Minibinder replacements against the TRAP transporter substrate-binding protein DctP

Target, DctP from Pseudomonadota: MNSCFTATRALIVALGLGSVCSAALAQEPIRMATAWSGGPHLDLFAKGFATKVEKLTGGKVKFQVFTGGTIGSPLKITESVQKKVAPAGHTWSGYDLGVDKTSVLFGGYPGTPGAEVLLHWLYNGGGVELWEQWRMEKFGIVGMPCGGHSDEIHMHSKKPVRKIEDLKGLKWRTSGAAAEIGASLGASTVILAGGDVYPALERGLVDAIEWSTPGVNLPFGFQKISKYIVLPGMQTPASVQECQFSKALWDGFDAQTQMLIRQAAKLSTLESWMEINRMDMDALETFRKQGVTIMRVDDSYIEAWKKATRAWEDKYAADPKEVWFKKVLEHKRAFEARWEASKSYRRDLR

Starting design, a helical minibinder of 89 residues: GSSSDDDSEYSSALWKFMTELAKEDDDAPEYEEFRRAFRRLMAKGPGDREAMREFESALRKLSKKLGDDDSELGRALREFIRAFRRFMR

Predicted starting complex, target first:
């Protein structure tokens, strides 16, 4: 202090004040806690978003992306951002189901439409605006989608699963609303963090698991210790991941920087969706070459899931305490009805 | 010292290698030991010193087995080893 002040005009201006002020204004990368130990969720979604922000802002905003478990619990990223343990986060909003049921309506659950419809609802149908309002009102943070993918694998299973009766007593690792809905259909559901999924399947603590899409799942090696891949992805027809920012961090950005971050998040969602679809095609070929038995559930299984999903939705929409759940569900359904009513337009363009 | 870029580069290279390893049907002891060490590291977390030491040991054995193999698997391993060395520095 005194040596800097003693060199007031000549030293501070000439030597170090300009350079020291420039160095002091050169911001440290912003720490981003993630739910992800590795793979596409870390690299394609979280790091892909961070790279886009850096490029679009000309280096003004840089995120340091941390693997899951390095900053707080990988299942509690929202809490870490709320409590300012980390200024930024990257997660799946459905991990917040136990805190707020509305979380799965944005992030993915059995009632989620296919990825194209979901992305149109989010970006052109008012979904992102509801998401941001909900996160601010209920959690005091900024949240937005910043990564996405299409259909997941329904199960990697040690047992064949084709009929709804095959769910009865099946020990199944899943998460979010699918855990509740699967339980209502007779499964014995368990929620585990990603790093615990393979050991639980290997040790026989569960009969089956779901994690994500074919391309995401391949490097985990689930196909090495389970004989069956069960399709389609009834539990998650599409999913989006979430970028989160503390209110203090977000409010510190000027309006132009906020706009560029929003554009980076939207671009990250679109590009990850396209890249994951490419990876999924390659991974399915690999599974077939490895002799995995790929099976589809029958139509009665699908109809049972649709019915149970609707019942689950209606249960929480009727709860007077679930004001946001009802609001978001009705908004989503109204958009989907408009989409369905206009469906013949696209077929005619083929 | 390690930078944030070294940490994330290590994780990215590891997962690229795990993707190539996942394509292998060969159950050679070095592959199975590495897969086991990797899964334990995932279960224990990136900060667990015992899991990391076991992973490093399994990696050395795997590196000896693959040597200069010019397959996608061999190239992914060498890329990972370079990133891992920077991470451990």
């Amino acid at each position: 202090m005194n040596s800097c002040f003693t060199a007031t005009r000549a030293l501070i201006v000439a030597l170090g004040l300009g350079s020291v002020c420039s160095a002091a204004l050169a911001q440290e990368p912003i720490r981003m806690a993630t739910a992800w130990s590795g793979g596409p969720h870390l690299d394609l979604f979280a790091k892909g978003f961070a790279t886009k922000v850096e490029k679009l802002t000309g280096g003004k905003v840089k995120f340091q992306v941390f693997t899951g478990g390095t900053i707080g619990s990988p299942l509690k990223i929202t809490e870490s951002v709320q409590k300012k343990v980390a200024p930024a986060g990257h997660t799946w909003s459905g991990y917040d189901l136990g805190v707020d049921k509305t979380s799965v309506l944005f992030g993915g659950y059995p009632g989620t439409p296919g990825a194209e419809v979901l992305l149109h609802w989010l970006y052109n149908g008012g979904g992102v605006e509801l998401w941001e309002q909900w996160r601010m009102e209920k959690f005091g943070i900024v949240g937005m989608p910043c990564g996405g993918h299409s259909d997941e694998i329904h199960m990697h299973s040690k047992k064949p699963v084709r009929k709804i009766e095959d769910l009865k007593g099946l020990k199944w690792r899943t998460s979010g609303a699918a855990a509740e809905i699967g339980a209502s259909l007779g499964a014995s559901t368990v929620i585990l963090a990603g790093g615990d999924v393979y050991p639980a399947l290997e040790r026989g603590l569960v009969d089956a698991i779901e994690w994500s899409t074919p391309g995401v799942n391949l490097p985990f090696g689930f196909q090495k210790i389970s004989k069956y891949i069960v399709l389609p992805g009834m539990q998650t027809p599409a999913s989006v991941q979430e970028c989160q920012f503390s209110k203090a961090l977000w409010d510190g950005f000027d309006a132009q920087t906020q706009m560029l971050i929003r554009q980076a998040a939207k671009l990250s969602t679109l590009e990850s969706w396209m890249e994951i679809n490419r990876m999924d095609m390659d991974a399915l070929e690999t599974f077939r070459k490895q002799g995995v038995t790929i099976m589809r559930v029958d139509d009665s299984y699908i109809e049972a899931w649709k019915k149970a999903t609707r019942a689950w939705e209606d249960k929480y929409a009727a709860d007077p305490k679930e004001v946001w759940f009802k609001k978001v569900l009705e908004h989503k359904r109204a958009f989907e009805a408009r989409w369905e009513a206009s469906k013949s337009y696209r077929r005619d363009l083929r | 010292g390690s930078s944030s870029d070294d940490d994330s580069e290590y994780s990215s290279a590891l997962w690229k290698f795990m993707t190539e390893l996942a394509k292998e049907d060969d159950d050679a002891p070095e592959y199975e030991e590495f897969r086991r060490a990797f899964r334990r590291l995932m279960a224990k977390g990136p900060g667990d010193r015992e899991a990391m030491r076991e992973f490093e040991s399994a990696l050395r054995k795997l590196s000896k087995k693959l040597g200069d193999d010019d397959s996608e698997l061999g190239r992914a391993l060498r890329e990972f080893i370079r990133a891992f060395r920077r991470f451990m520095r």

The site on DctP took in the loop and helix from Ser37 to Lys47, the stretch from Gln64 to Thr70, and a largely helical region including Gly194, Tyr198, Trp211, Gly215 to Lys224 and Gln290. Every structure and binding verdict here came from computation rather than experiment. Each candidate made replacements in the incumbent, the best binder up to that point.

The first candidate changed serine 11 to asparagine and tryptophan 15 to threonine in the starting design, which had no reliable placement on the target. Its predicted binding was judged worse. It too lacked a dependable pose, so contacts offered no explanation.

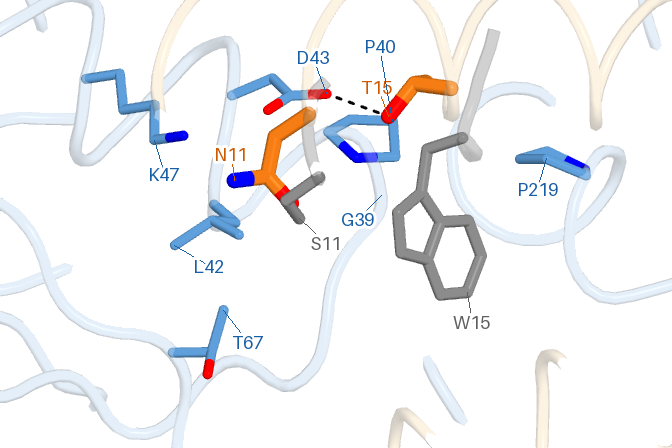
Serine 11 to asparagine and tryptophan 15 to threonine near target Pro40, Asp43 and Pro219, with old side chains gray, new ones orange and target residues blue. In every panel, a dashed line is a polar contact in that particular model; only those that persist from model to model count as bonds in the text.

Threonine 19 to alanine, glutamate 24 to threonine and arginine 35 to glutamate came next, again without known contacts. There was reason to expect weaker binding. The placement remained uncertain, and the starting design stayed.

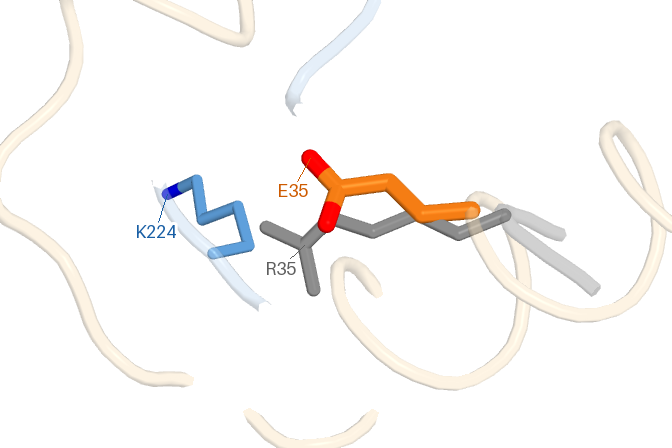
Arginine 35 to glutamate, with target Lys224.

Methionine 18 to glutamine and alanine 43 to phenylalanine were made in the same unplaced design. Predicted affinity improved, and this candidate became the incumbent. Gln18 lay against target Pro219 and hydrogen-bonded to its backbone, while Phe43 rested on target Gly194, Gly195, Trp211 and Phe220. Glycines leave backbone exposed for a flat ring to cover, so Phe43 plausibly provided an anchor, although the pair was not separated.

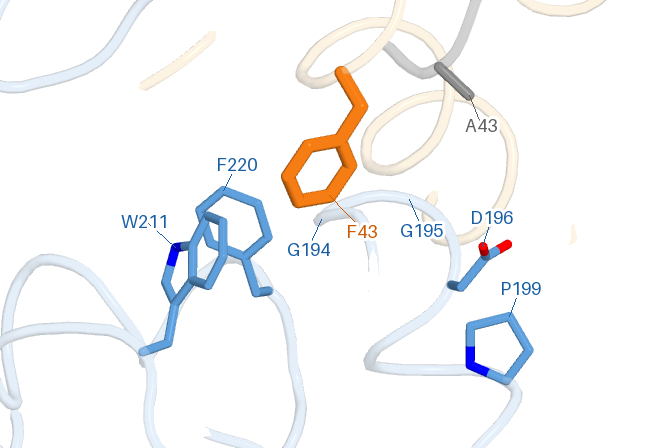
Alanine 43 to phenylalanine, with target Gly194, Gly195, Trp211 and Phe220.

Serine 4 to proline and serine 8 to leucine followed. Ser4 had no consistent partner, and Ser8 leaned on target Lys47. Computed affinity was lower than the incumbent's. The pose became uncertain again, leaving the cause unclear.

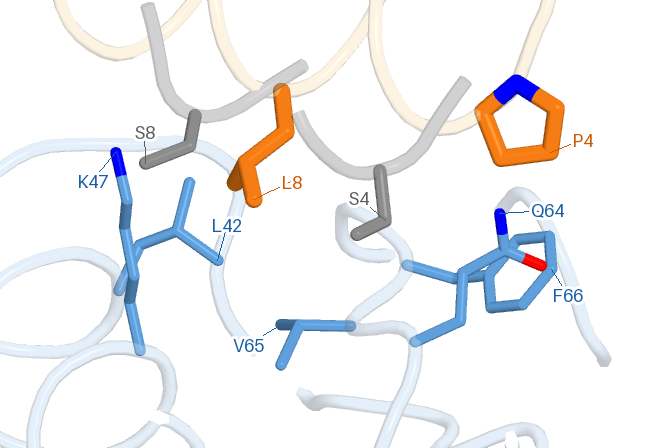
Serine 4 to proline and serine 8 to leucine, with target Leu42, Lys47 and Gln64 to Phe66.

Glutamine 18 to alanine altered the residue bonded to target Pro219, and proline 46 to tyrosine one that only grazed target Thr67. Introducing them was predicted to raise binding, and both were kept. Ala18 hardly reached Pro219, but Tyr46 lay on Thr67 and hydrogen-bonded to the backbone of target Ser37. That combination of ring and hydroxyl probably drove the gain, although hydrogen bonds along the binder's first helix also rearranged.

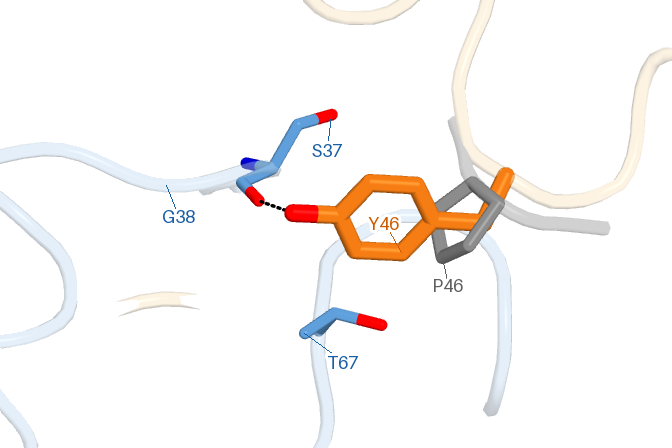
Proline 46 to tyrosine, with target Ser37, Gly38 and Thr67.

Serine 4 to proline and serine 8 to leucine returned, now with aspartate 7 to glutamate. Ser4 had rested on target Gln64, Asp7 had brushed target Thr67, and Ser8 had hydrogen-bonded to target Lys47. Modelled binding was judged better, and all three were carried forward. On the target, Pro4 covered Gln64 and Phe66, the longer Glu7 hydrogen-bonded to Thr67, and Leu8 settled against hydrophobic Leu42 and Val65. Binder Asp5 also gained a hydrogen bond to target Gln64. The previously unfavorable pair apparently needed Glu7, the intervening replacements, or both.

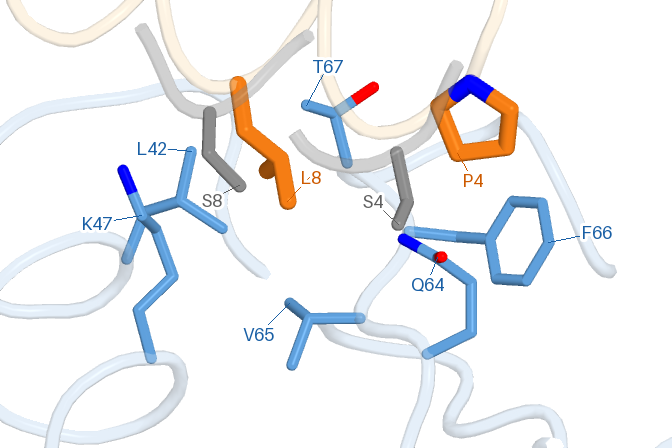
Serine 4 to proline and serine 8 to leucine, with target Leu42, Lys47 and Gln64 to Thr67.

The next candidate combined leucine 8 to phenylalanine with aspartate 25 to glutamine. Leu8 had sat on target Leu42 and Val65, and Asp25 had skimmed target Gln290. Weaker binding was expected. Phe8 lay instead against charged target Asp43 and Lys47, suggesting that the ring did not fit leucine's niche. Gln25 only brushed target Lys289.

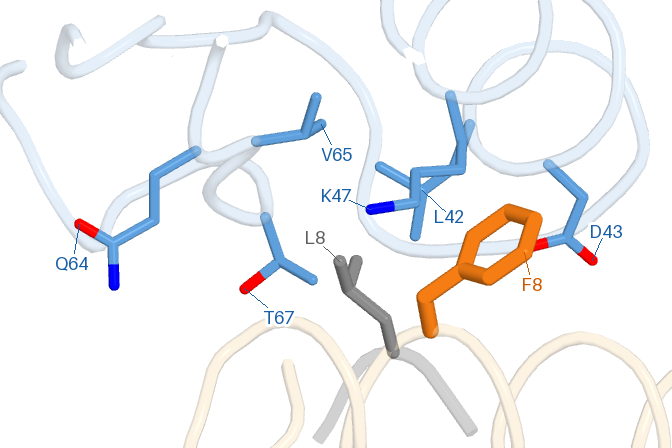
Leucine 8 to phenylalanine, with target Leu42, Asp43, Lys47 and Val65.

Leucine 8 to serine, at the same hydrophobic contact, was paired with alanine 22 to glycine. Ala22 had touched target Leu218 and bonded through its backbone to target Gln290. Predicted affinity diminished. Ser8 hydrogen-bonded to target Lys47 and the Val65 backbone, Gly22 kept only the Gln290 bond, and binder Asp5 lost its bond to target Gln64. Polar contacts seemed a poor exchange for leucine's buried surface.

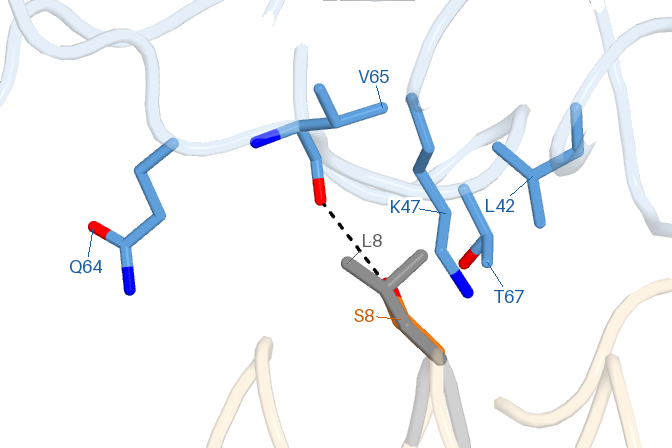
Leucine 8 to serine, with target Leu42, Lys47 and Val65.

Aspartate 5 to glutamate and phenylalanine 43 to alanine involved the hydrogen bond to target Gln64 and the ring covering target Gly194, Gly195, Trp211 and Phe220. Computed affinity came out lower. Glu5 scarcely met Gln64, and Ala43 retained only a trace of contact with Gly195. Uncovering the aromatic patch was probably the greater cost, though both losses could have counted.

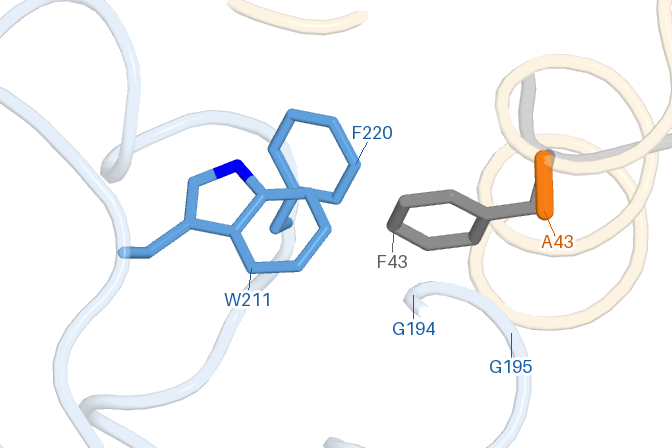
Phenylalanine 43 to alanine, with target Gly194, Gly195, Trp211 and Phe220.

Alanine 22 to glycine was then joined by glutamate 24 to glutamine and arginine 35 to leucine. Ala22 had rested on target Leu218, Glu24 had grazed target Lys224 and Gln290, and Arg35 had sat near the like charge of Lys224. Introducing these was predicted to lower binding. Gly22 left Leu218, which binder Lys23 now touched, Gln24 bonded through its backbone to Lys224, and Leu35 brushed target Pro219. Removing a likely repulsion brought no net benefit, and the contacts did not show why.

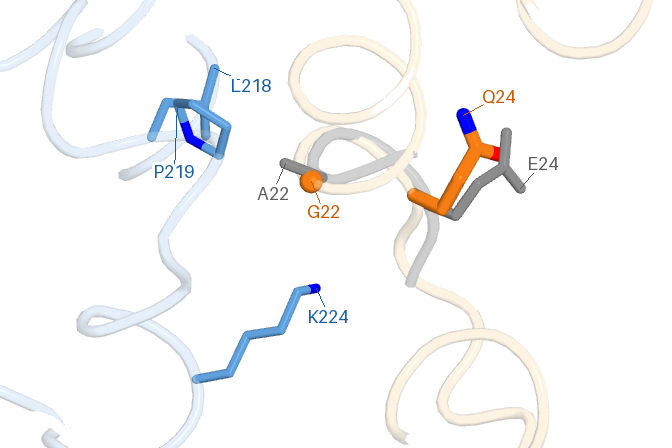
Alanine 22 to glycine and glutamate 24 to glutamine, with target Leu218, Pro219 and Lys224.

Phenylalanine 55 to leucine stood alone, at a position in the binder's third helix with no lasting target contact. Its predicted binding was judged better, making it the incumbent. Leu55 had no lasting contact either. An effect on the binder's own packing was possible, but the interface did not explain the gain.

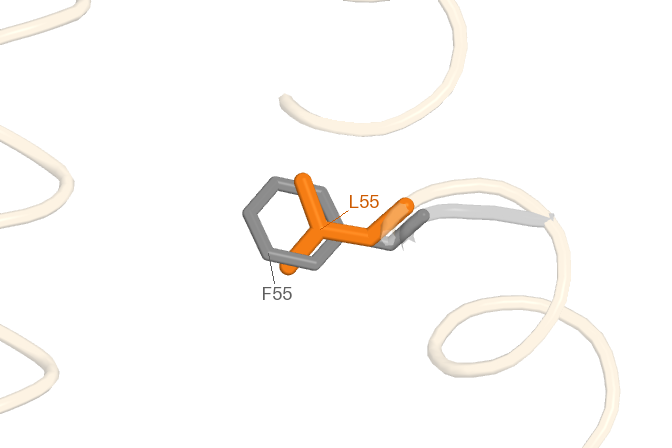
Phenylalanine 55 to leucine, with no target residue near enough to draw.

Alanine 22 to glycine, at the contact with target Leu218, was next paired with glutamate 79 to alanine, which had no regular target partner. Binding was expected to be neither stronger nor weaker, and the incumbent stayed. Gly22 lost Leu218 but made backbone hydrogen bonds to target Gln223 and Gln290, while Ala79 remained uninvolved. The alanine methyl thus appeared dispensable, pointing suspicion toward glycine's companions in the earlier candidates.

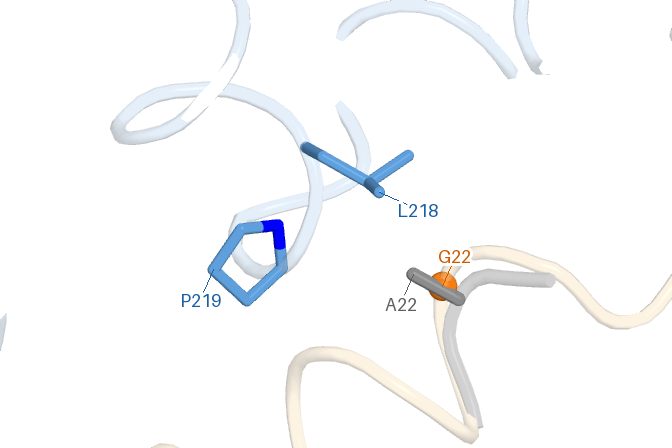
Alanine 22 to glycine, with target Leu218 and Pro219.

Tryptophan 15 to tyrosine came with alanine 22 to tyrosine. Trp15 had spanned target Gly38, Gly39, Pro40, Val216, Pro219 and Phe220, and Ala22 had touched target Leu218. Predicted affinity diminished sharply. Tyr15 hydrogen-bonded to the target backbone at Gly215 and Val216 but no longer packed against Gly38, Val216 or Phe220. Tyr22 spread across target Leu218 to Gly221, and binder Asp5 lost its bond to target Gln64. The smaller ring at 15 probably covered too little, and bulk at 22 may have shifted the helix.

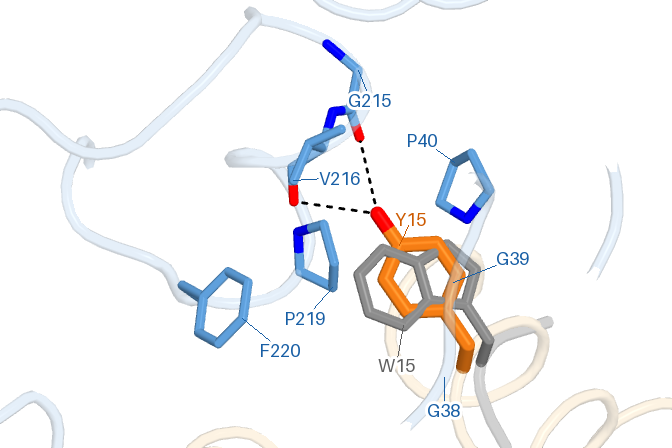
Tryptophan 15 to tyrosine, with target Gly38 to Pro40, Val216, Pro219 and Phe220.

Glutamate 24 to glutamine was tested alone, at a loop residue whose backbone now bonded to target Lys224. Computed affinity was similar, and Glu24 stayed. Gln24 only skimmed target Lys224 and Gln290, so neither the charge nor that bond seemed important.

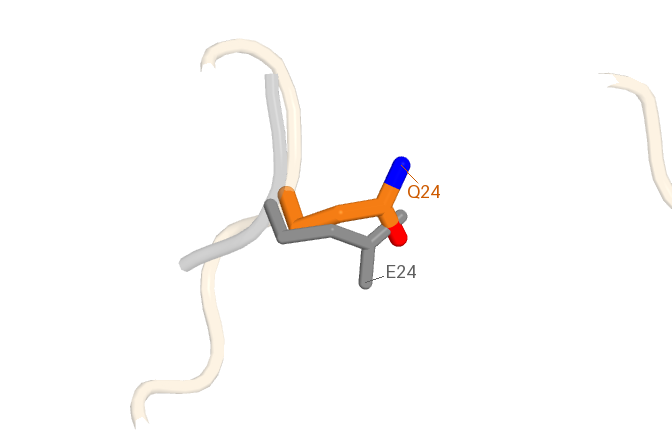
Glutamate 24 to glutamine, with no target residue near enough to draw.

Leucine 8 to valine, alanine 22 to glutamine and phenylalanine 43 to valine followed. On the target, Leu8 had met Leu42, Lys47 and Val65, Ala22 had met Leu218, and Phe43 had covered the glycines beside Trp211 and Phe220. Introducing them was predicted to lower binding greatly. Val8 lost Leu42 and Val43 lost both aromatic partners, while Gln22 added hydrogen bonds to target Gln223 and the Pro219 backbone. Valine was probably too short at both positions, though the longer residue at 22 may also have hurt.

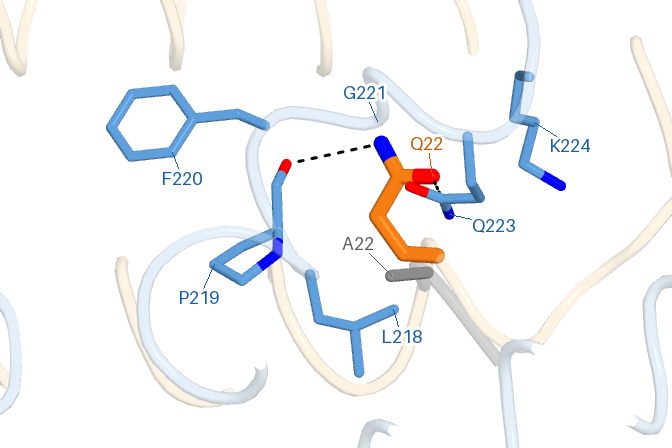
Alanine 22 to glutamine, with target Leu218 to Gly221, Gln223 and Lys224.

Another candidate made proline 4 to tyrosine, threonine 19 to serine and arginine 39 to lysine. On the target, Pro4 had covered Gln64 and Phe66, Thr19 had grazed Leu218 and Pro219, and Arg39 had lain on Tyr198 and Phe220, hydrogen-bonding to the latter's backbone. Modelled binding was judged far worse. Tyr4 and Ser19 kept the same partners, but Lys39 lost the hydrogen bond, perhaps for want of arginine's broad guanidinium group. Binder Asp5 and Trp15 also lost target Gln64 and Gly38 respectively, so the cause remained shared or uncertain.

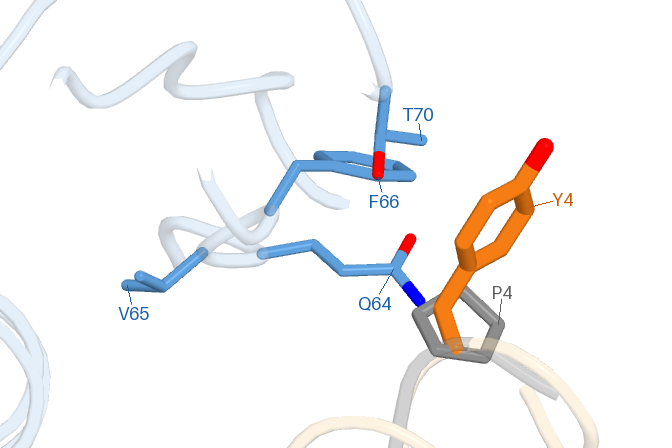
Proline 4 to tyrosine, with target Gln64, Val65, Phe66 and Thr70.

Proline 4 to leucine and aspartate 25 to asparagine changed the residue on target Gln64 and Phe66 and one brushing target Lys224 and Gln290. There was reason to expect weaker binding. Leu4 found no stable partner, Asn25 only grazed Gln290, and binder Asp5 again lost Gln64. Proline's rigid ring may have held the start of the helix against the target strand.

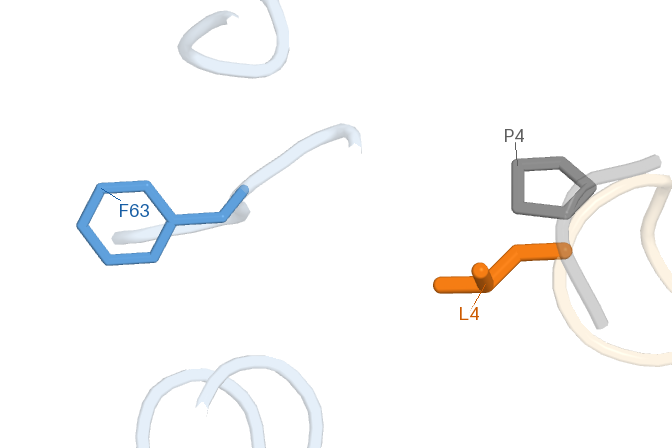
Proline 4 to leucine, with the old binder overlaid on the new pose and target Phe63 drawn.

The best design overall was the candidate that introduced Leu55, which also carried Pro4, Glu7, Leu8, Ala18, Phe43 and Tyr46. Its predicted binding was far better than the start's, with a confidently modelled interface.

Its sequence: GSSPDDELEYSSALWKFATELAKEDDDAPEYEEFRRAFRRLMFKGYGDREAMRELESALRKLSKKLGDDDSELGRALREFIRAFRRFMR

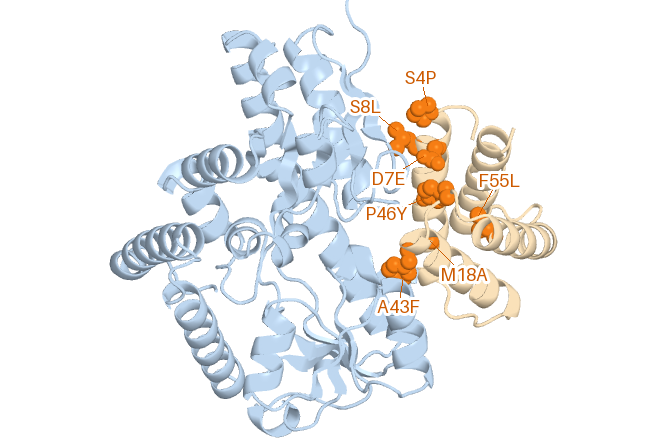
The final complex, with the target pale blue, the binder pale orange and side chains differing from the start as orange spheres.

The predictions favored large aromatic side chains around target Phe220: binder Trp15 across Gly38 to Pro40, Val216 and Pro219, and binder Phe43 over Gly194, Gly195 and Trp211. Binder Phe38 and Met42 also met Phe220, and Asp27 formed a salt bridge to target Lys224, but these were never varied. Arginine was preferred at binder position 39, against target Tyr198 and the Phe220 backbone, and tyrosine at 46, between target Ser37 and Thr67. Along the target strand, the favored binder residues were proline at 4, aspartate at 5 for Gln64, glutamate at 7 for Thr67, and a medium-sized aliphatic leucine at 8 for Leu42 and Val65. Leucine at 55 helped without direct contact.

The predictions disfavored candidates that shrank binder positions 15 or 43, put bulk at 22, or exchanged Pro4, Leu8 or Arg39, and added hydrogen bonds did not rescue lost hydrophobic packing. Most of these preferences were inferred from combined replacements, and only those at 24 and 55 were tested singly.